# Editing an antibody Fv against a YolD-like protein

The antibody covered a face of a YolD-like protein from Secundilactobacillus, formed mostly by strands with adjoining loops and helices. This surface combined aromatic and aliphatic side chains with a polar stretch rich in aspartate and histidine. All structures and outcomes here were computed, and none has been tested experimentally.

Target sequence: MKNMLENAELTAIEAYQNNQVIEVDYQENAVTAKLTGLVNFVSDHDYFYLTRHGKVTQIHFQDVLNIDILHKKWWQLQLQTV

Starting design: VH: QVKLVESGGGVVQPGRSLRLSCEASGFTVSNSPMHWVRQAPGKGLEWVAVIFKFEGFKYYADSVKGRFTISRDNSKNTVFMQMDSLRAEDTAVYYCHREAPPGSPIKSYWGQGTLVTVSS VL: DIQMTQSPSTLSASVGDRVTITCRASQSVRKSLAWYQQKAGKAPKLLIYKASSLQSGVPSRFSGSGSETDFTLTISSLQPDDVATYYCQQDSSIRWTFGQGTKVEIK

Predicted structure:
């Protein structure tokens, strides 16, 4: 759990600093959710904000099940979702 | 070193407008979520609004939605709140708040507050 | 919105007493709960975040516990400097909500 939390935080910070798109699997109440977007801000050891389609989602690191940096630019994803 | 200074409070009649300012130093306001939180005299804290990085991402409490507008001027390193159609229940001290980035020993930063009084 | 209910509203205790304040959320906030201290005429000061993590510079007599809907702030040995109003706050959503406050006084 601690290593997963630290890895998720480091991944989110890396993506934020490099404007990279991430894909996050996270627990939202009793349901697993998946979201792709850009990191807007990372809170120290607590949560981050993810933006997609004009919406900001707050995701807490303790709820992250998986996090991956996608090697796609944000505009490539927006073209795919037209 | 991080400092937030609110201003623009005062006494106004119901239905009038005020603009609050939160001038920041020690960081760039466009790089952090910035909030307004208010406290009515003798009452608890109430979250009012947030502005995120990129101008299009703003959220409001239901009690102020449609009347208040949060905004930012990066050239002045300042966050604003335009308060229109003020009501007596908007009477409060208004605090500016910054969420802390990674590595900060302090997780949340507050200004000293500015008092808004809405009365006849 | 998630409603936060604190108990008690006012608490009076002697220096050295163990003080316990409770906070209940109307739905689960997991561990996304903070505790703030506010002294008269001052801005709130963060004490505890993520239910149990102590903010840097906060005395170790403060501790937090709980998860989901039921949370507790404990002051192990009340000091005169701890006279203040205490608020819980959920940050499990972008739309923060605060408890109504608990005023702590010295007898």
């Amino acid at each position: 759990m601690k290593n997963m939390l630290e890895n998720a935080e480091l991944t989110a910070i890396e993506a934020y600093q490099n404007n990279q798109v991430i894909e996050v699997d996270y627990q939202e109440n009793a349901v697993t959710a998946k979201l792709t977007g850009l990191v807007n801000f990372v809170s120290d050891h607590d949560y981050f904000y993810l933006t997609r389609h004009g919406k900001v989602t707050q995701i807490h690191f303790q709820d992250v099940l998986n996090i991956d940096i996608l090697h796609k630019k944000w505009w490539q994803l927006q073209l795919q979702t037209v | 070193q991080v400092k937030l200074v609110e201003s623009g409070g005062g006494v106004v009649q119901p239905g009038r407008s005020l603009r609050l300012s939160c001038e920041a130093s020690g960081f760039t306001v466009s790089n952090s979520p910035m909030h307004w939180v208010r406290q009515a005299p003798g009452k608890g804290l109430e979250w009012v609004a947030v502005i995120f990085k990129f101008e299009g991402f703003k959220y409001y409490a239901d009690s102020v939605k449609g009347r208040f507008t949060i905004s930012r001027d990066n050239s002045k390193n300042t966050v604003f709140m335009q308060m229109d159609s003020l009501r007596a229940e908007d009477t409060a001290v208004y605090y500016c708040h910054r969420e802390a980035p990674p590595g900060s020993p302090i997780k949340s930063y507050w200004g000293q507050g500015t008092l808004v009084t809405v009365s006849s | 919105d998630i409603q936060m209910t604190q108990s008690p509203s006012t608490l009076s205790a002697s220096v050295g007493d163990r003080v316990t304040i409770t906070c209940r959320a109307s739905q689960s906030v997991r561990k996304s709960l903070a505790w703030y201290q506010q002294k008269a005429g001052k801005a709130p000061k963060l004490l505890i975040y993520k239910a149990s993590s102590l903010q840097s510079g906060v005395p170790s007599r403060f501790s937090g516990s709980g998860s989901e809907t039921d949370f507790t702030l404990t002051i192990s040995s009340l000091q005169p400097d701890d006279v203040a109003t205490y608020y819980c706050q959920q940050d499990s959503s972008i739309r923060w909500t605060f408890g109504q406050g608990t005023k702590v006084e010295i007898k």

Numbering runs sequentially along each chain, rather than following an antibody scheme. Binder residues are labelled heavy or light.

## 1. Heavy P33→I

Heavy P33, in CDR-H1, rested against the target's F41 and Y49. The isoleucine mutant scored far below the starting design and could not be placed on the target with confidence. Compact proline may have fitted against these rings in a way that a bulkier side chain could not.

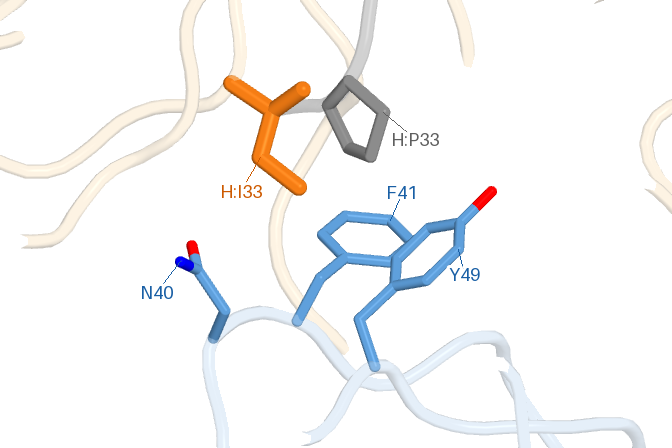
Heavy P33→I with target N40, F41 and Y49, showing the old side chain in gray, the new one in orange and the target residues in blue. Here and below, any dashes link polar atoms that lie close in one sampled model; a bond that most other predictions lack is treated as absent in the text.

## 2. Light S93→T

In CDR-L3, light S93 made a backbone hydrogen bond with target Q58. Threonine was expected to enhance affinity, and this mutant became the current lead. The new residue only grazed Q58, while light K50 gained a salt bridge to target D46 and light S32 lost its hydrogen bond to target H60. Any benefit was probably indirect, perhaps from a branched side chain adjusting the loop.

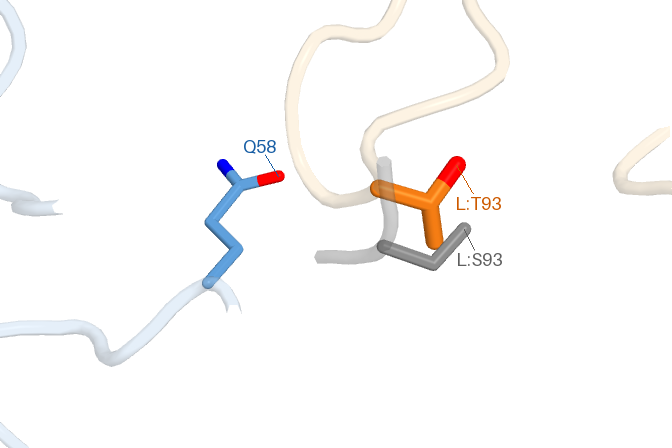
Light S93→T with target Q58.

## 3. Light R30→Y

Light R30, in CDR-L1, lay against target H60 and Q62, hydrogen-bonded to H60 and formed a salt bridge with D63. With tyrosine, predicted affinity was far lower. The ring kept only the packing on H60, and light Y49 lost contact with target H45. Aromatic bulk apparently could not replace a long, positive side chain.

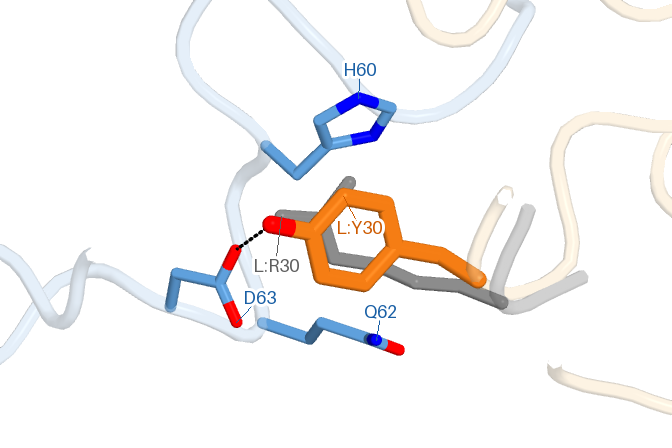
Light R30→Y with target H60, Q62 and D63.

## 4. Heavy K53→H

Heavy K53, in CDR-H2, bonded to target N40 through a backbone hydrogen bond. The histidine mutant scored below the current lead. That bond survived, so the contacts did not explain the decline.

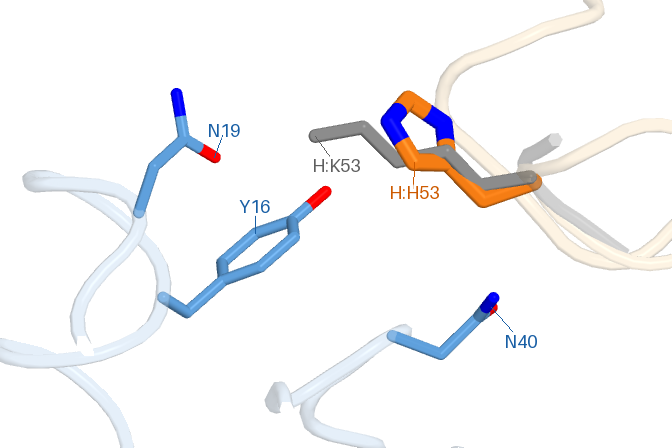
Heavy K53→H with target Y16, N19 and N40.

## 5. Light S32→D

In the current lead, light S32 of CDR-L1 only brushed target H60. Aspartate was expected to reduce affinity sharply, and no reliable binding arrangement emerged. A negative charge close to target D46 may have been repelled.

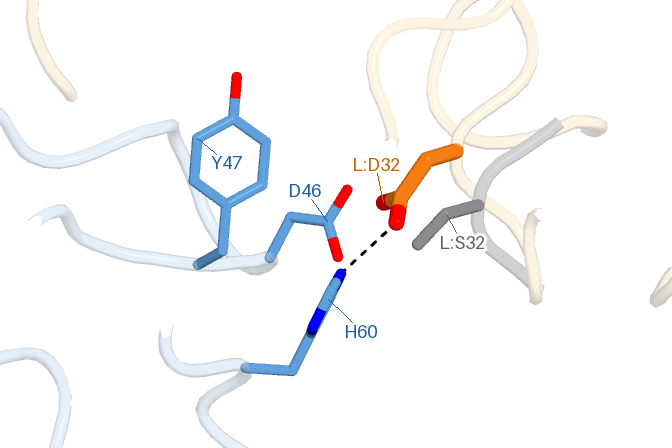
Light S32→D with target D46, Y47 and H60.

## 6. Heavy P33→L

Leucine replaced the CDR-H1 proline that sat on target F41 and Y49. The modelled interface deteriorated greatly. Leucine still touched both rings, but heavy E99 lost its hydrogen bond and packing with target Y49, and heavy F57 left target K55. New contacts from heavy K53 to target Y16 and from heavy F54 to target N19 did not compensate. As with isoleucine, the extra bulk probably disturbed a close fit.

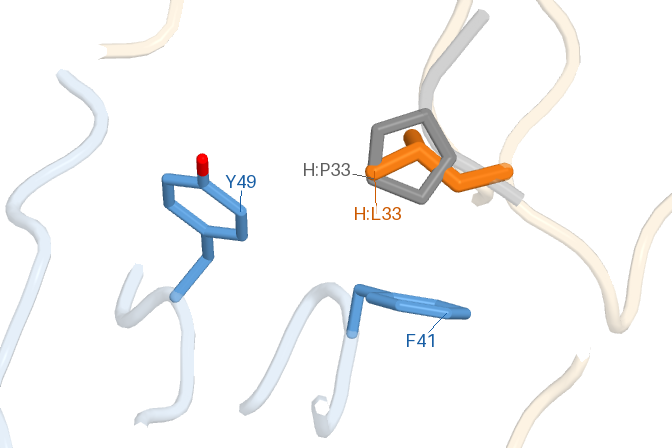
Heavy P33→L with target F41 and Y49.

## 7. Light S32→T

This edit added a methyl group to the CDR-L1 serine that skimmed target H60. Predicted affinity was higher, and the mutant became the current lead, carrying both light S93→T and light S32→T. Threonine packed against target Y47 and H60, plausibly filling a small gap without the charge that aspartate had brought.

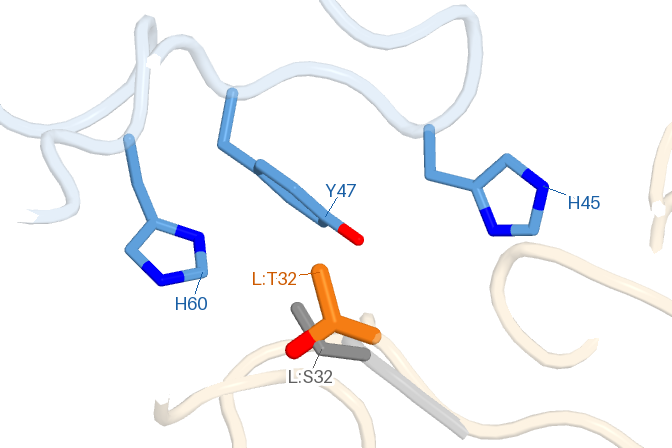
Light S32→T with target H45, Y47 and H60.

## 8. Heavy F54→Y

Heavy F54, in CDR-H2, had only marginal contact with target N40. The tyrosine mutant scored about level with the current lead and was not kept. It grazed target N19 and N40, and heavy S104 gained a backbone hydrogen bond to target D44. The added hydroxyl seemed too peripheral to matter.

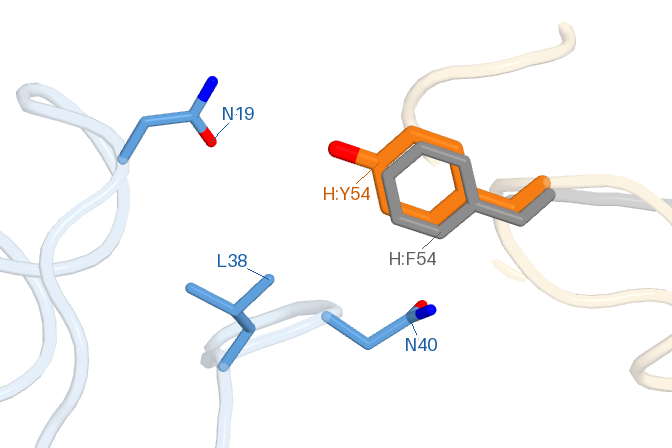
Heavy F54→Y with target N19, L38 and N40.

## 9. Heavy G103→N

Heavy G103, in CDR-H3, formed a backbone hydrogen bond with target D44. Asparagine left predicted affinity essentially unchanged and was not adopted. The bond persisted, and heavy S104 added one to D44 as well. A main-chain contact probably needed no particular side chain here.

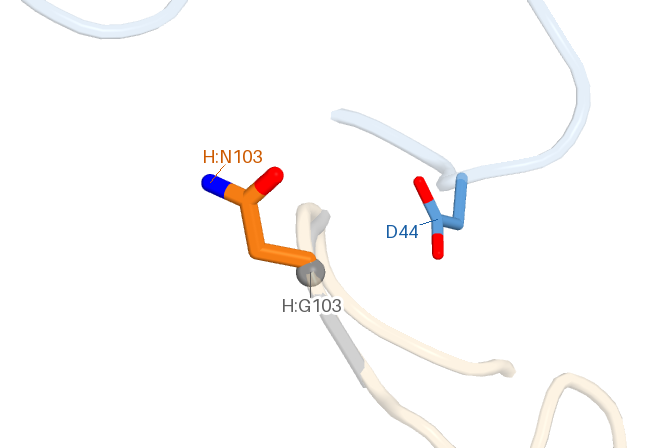
Heavy G103→N with target D44.

## 10. Heavy F52→Y

The ring of heavy F52, in CDR-H2, nestled against target N40, Y49 and V56. With tyrosine, the mutant scored far below the current lead. Its placement on the target was too uncertain to read contacts from, but this more enclosed site may have offered a hydroxyl neither room nor a partner.

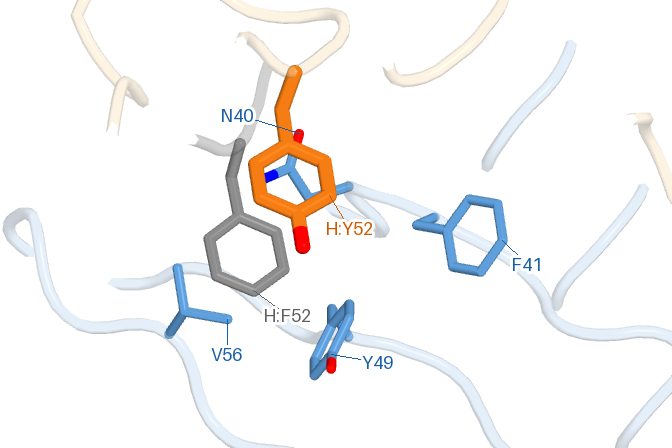
Heavy F52→Y with target N40, F41, Y49 and V56.

## 11. Heavy G103→L

Leucine took the place of the CDR-H3 glycine whose backbone bonded to target D44. The modelled interface was about as good as before, and the current lead stood. The bond was again preserved. Tolerance of both asparagine and leucine suggested that the side chain contributed little.

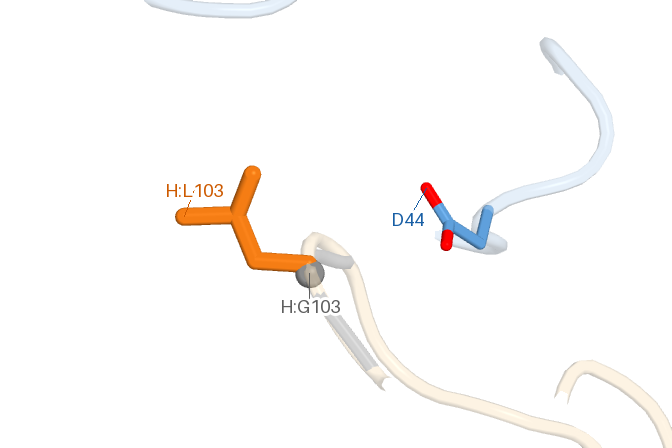
Heavy G103→L with target D44.

## 12. Light D91→T

Light D91, in CDR-L3, hydrogen-bonded to target H45 and Y47, packed on Y47 and made a backbone hydrogen bond with Q58. Predicted affinity hardly moved with threonine, so the aspartate stayed. Of those contacts, only the Q58 bond remained. Heavy G103 lost its bond to target D44, and heavy K107 lost its packing on D44 and its bond to H45. However, light T32 gained packing on target D46 and hydrogen bonds to D46 and H60. These gains, and the removal of a negative charge near D46, may have offset the losses.

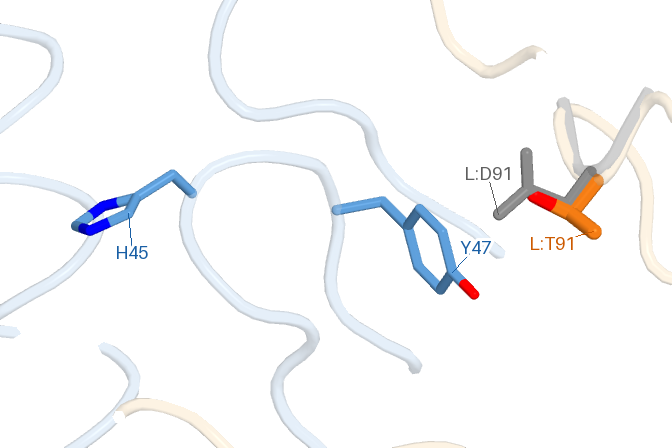
Light D91→T with target H45 and Y47.

## 13. Light R30→S

Serine replaced the CDR-L1 arginine that spanned target H60, Q62 and D63. The edit was expected to reduce affinity, though less severely than tyrosine. Serine hydrogen-bonded to Q62, and heavy S104 gained a backbone bond to target D44. Both replacements gave up the D63 salt bridge and the H60 hydrogen bond, which likely explained why both fell short.

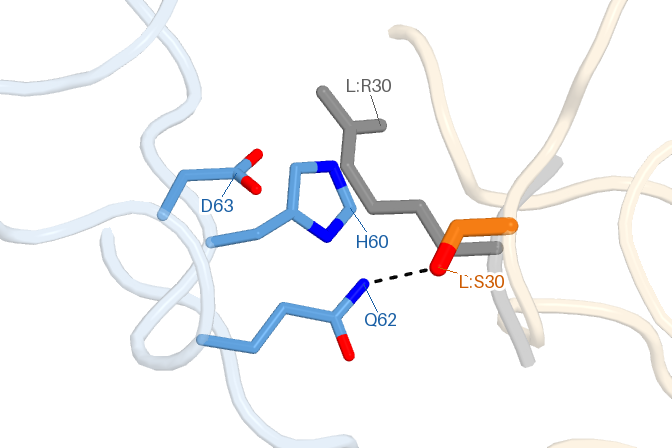
Light R30→S with target H60, Q62 and D63.

## 14. Light T93→I

Light T93, in CDR-L3, made only glancing contact with target Q58. The isoleucine mutant scored roughly the same as the current lead, and threonine was retained. Isoleucine touched Q58 just as lightly. Both residues branch at the beta carbon, so shape may have mattered more than the hydroxyl.

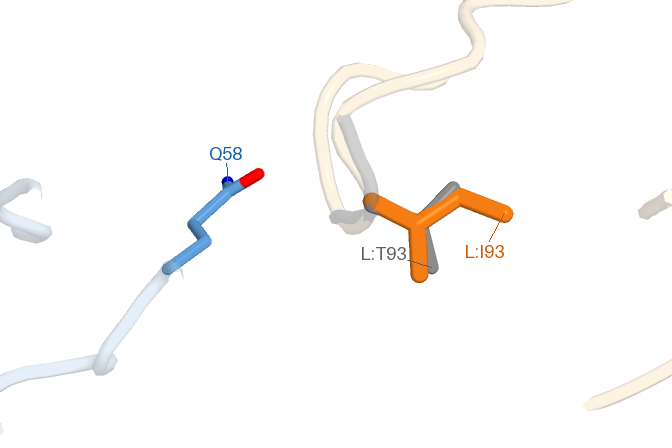
Light T93→I with target Q58.

## 15. Heavy P101→G

Heavy P101, in CDR-H3, leaned on target F41. The modelled interface deteriorated with glycine, which merely skimmed target F41, V42 and D44. Heavy E99 stopped packing on target Y49, heavy K107 lost its backbone bond to target H45, and light K50 lost its salt bridge to target D46. Proline probably both supplied a packing surface and held the loop in shape.

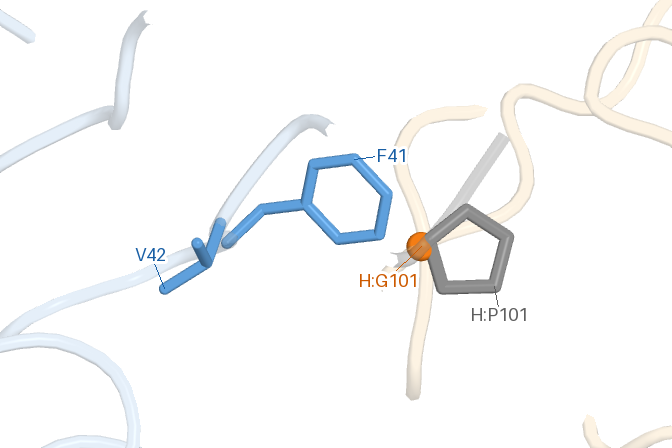
Heavy P101→G with target F41 and V42.

## 16. Heavy N31→D

Heavy N31, in CDR-H1, made a backbone hydrogen bond with target Y16. Aspartate made no appreciable difference to predicted affinity and was not carried forward. The bond was maintained, suggesting that the similarly shaped side chain fitted equally well despite its charge.

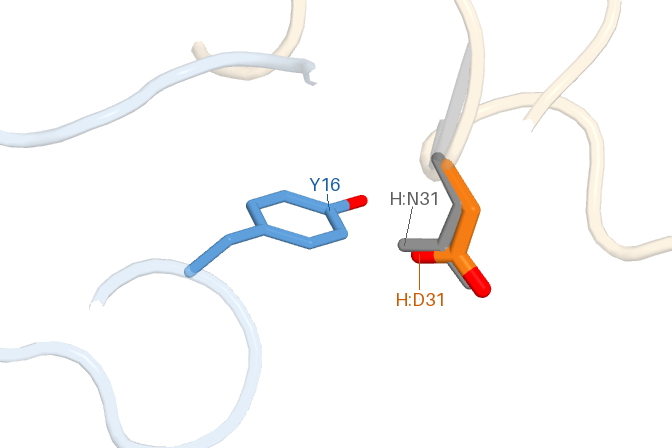
Heavy N31→D with target Y16.

## The final design

The best design was mutant 7, carrying light S32→T/S93→T. It scored far above the starting design, and its interface was predicted with confidence.

Final design: VH: QVKLVESGGGVVQPGRSLRLSCEASGFTVSNSPMHWVRQAPGKGLEWVAVIFKFEGFKYYADSVKGRFTISRDNSKNTVFMQMDSLRAEDTAVYYCHREAPPGSPIKSYWGQGTLVTVSS VL: DIQMTQSPSTLSASVGDRVTITCRASQSVRKTLAWYQQKAGKAPKLLIYKASSLQSGVPSRFSGSGSETDFTLTISSLQPDDVATYYCQQDSTIRWTFGQGTKVEIK

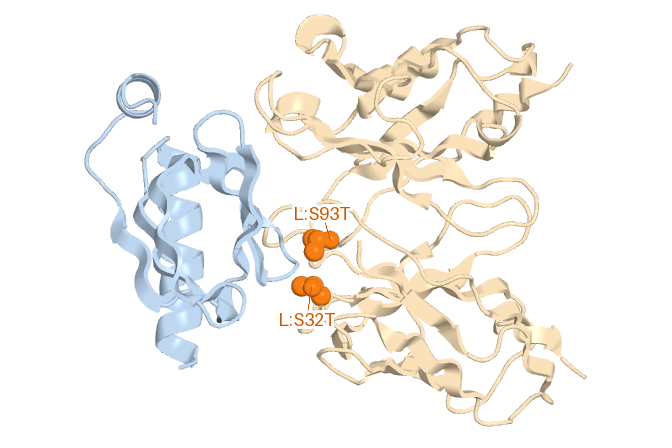
The whole final complex, with the target in pale blue, the binder in pale orange and the side chains that differ from the start as orange spheres.

## What the predictions favored on this target

On the patch formed by target F41, Y49 and V56, the predictions favored the existing close fit: proline at heavy 33 and 101, and phenylalanine at heavy 52. Larger aliphatic residues at heavy 33, a hydroxyl at heavy 52 and glycine at heavy 101 all lowered predicted affinity. Heavy F57, Y59 and E99 and light I94 also contacted this patch but were not varied.

Along the polar stretch, positive binder residues met target aspartates: light R30 with D63, light K50 with D46 and heavy K107 with D44. Only light R30 was tested, and arginine was preferred to tyrosine and serine. Lysine was also preferred to histidine at heavy 53, for unclear reasons.

The predicted gains came from small, branched side chains. Light 32 favored neutral threonine against target Y47 and H60, and strongly disfavored aspartate. Light 93 favored threonine over serine, with isoleucine doing about as well as threonine. Heavy 31, 54 and 103 and light 91 tolerated the edits tried, but none of those edits improved the modelled interface.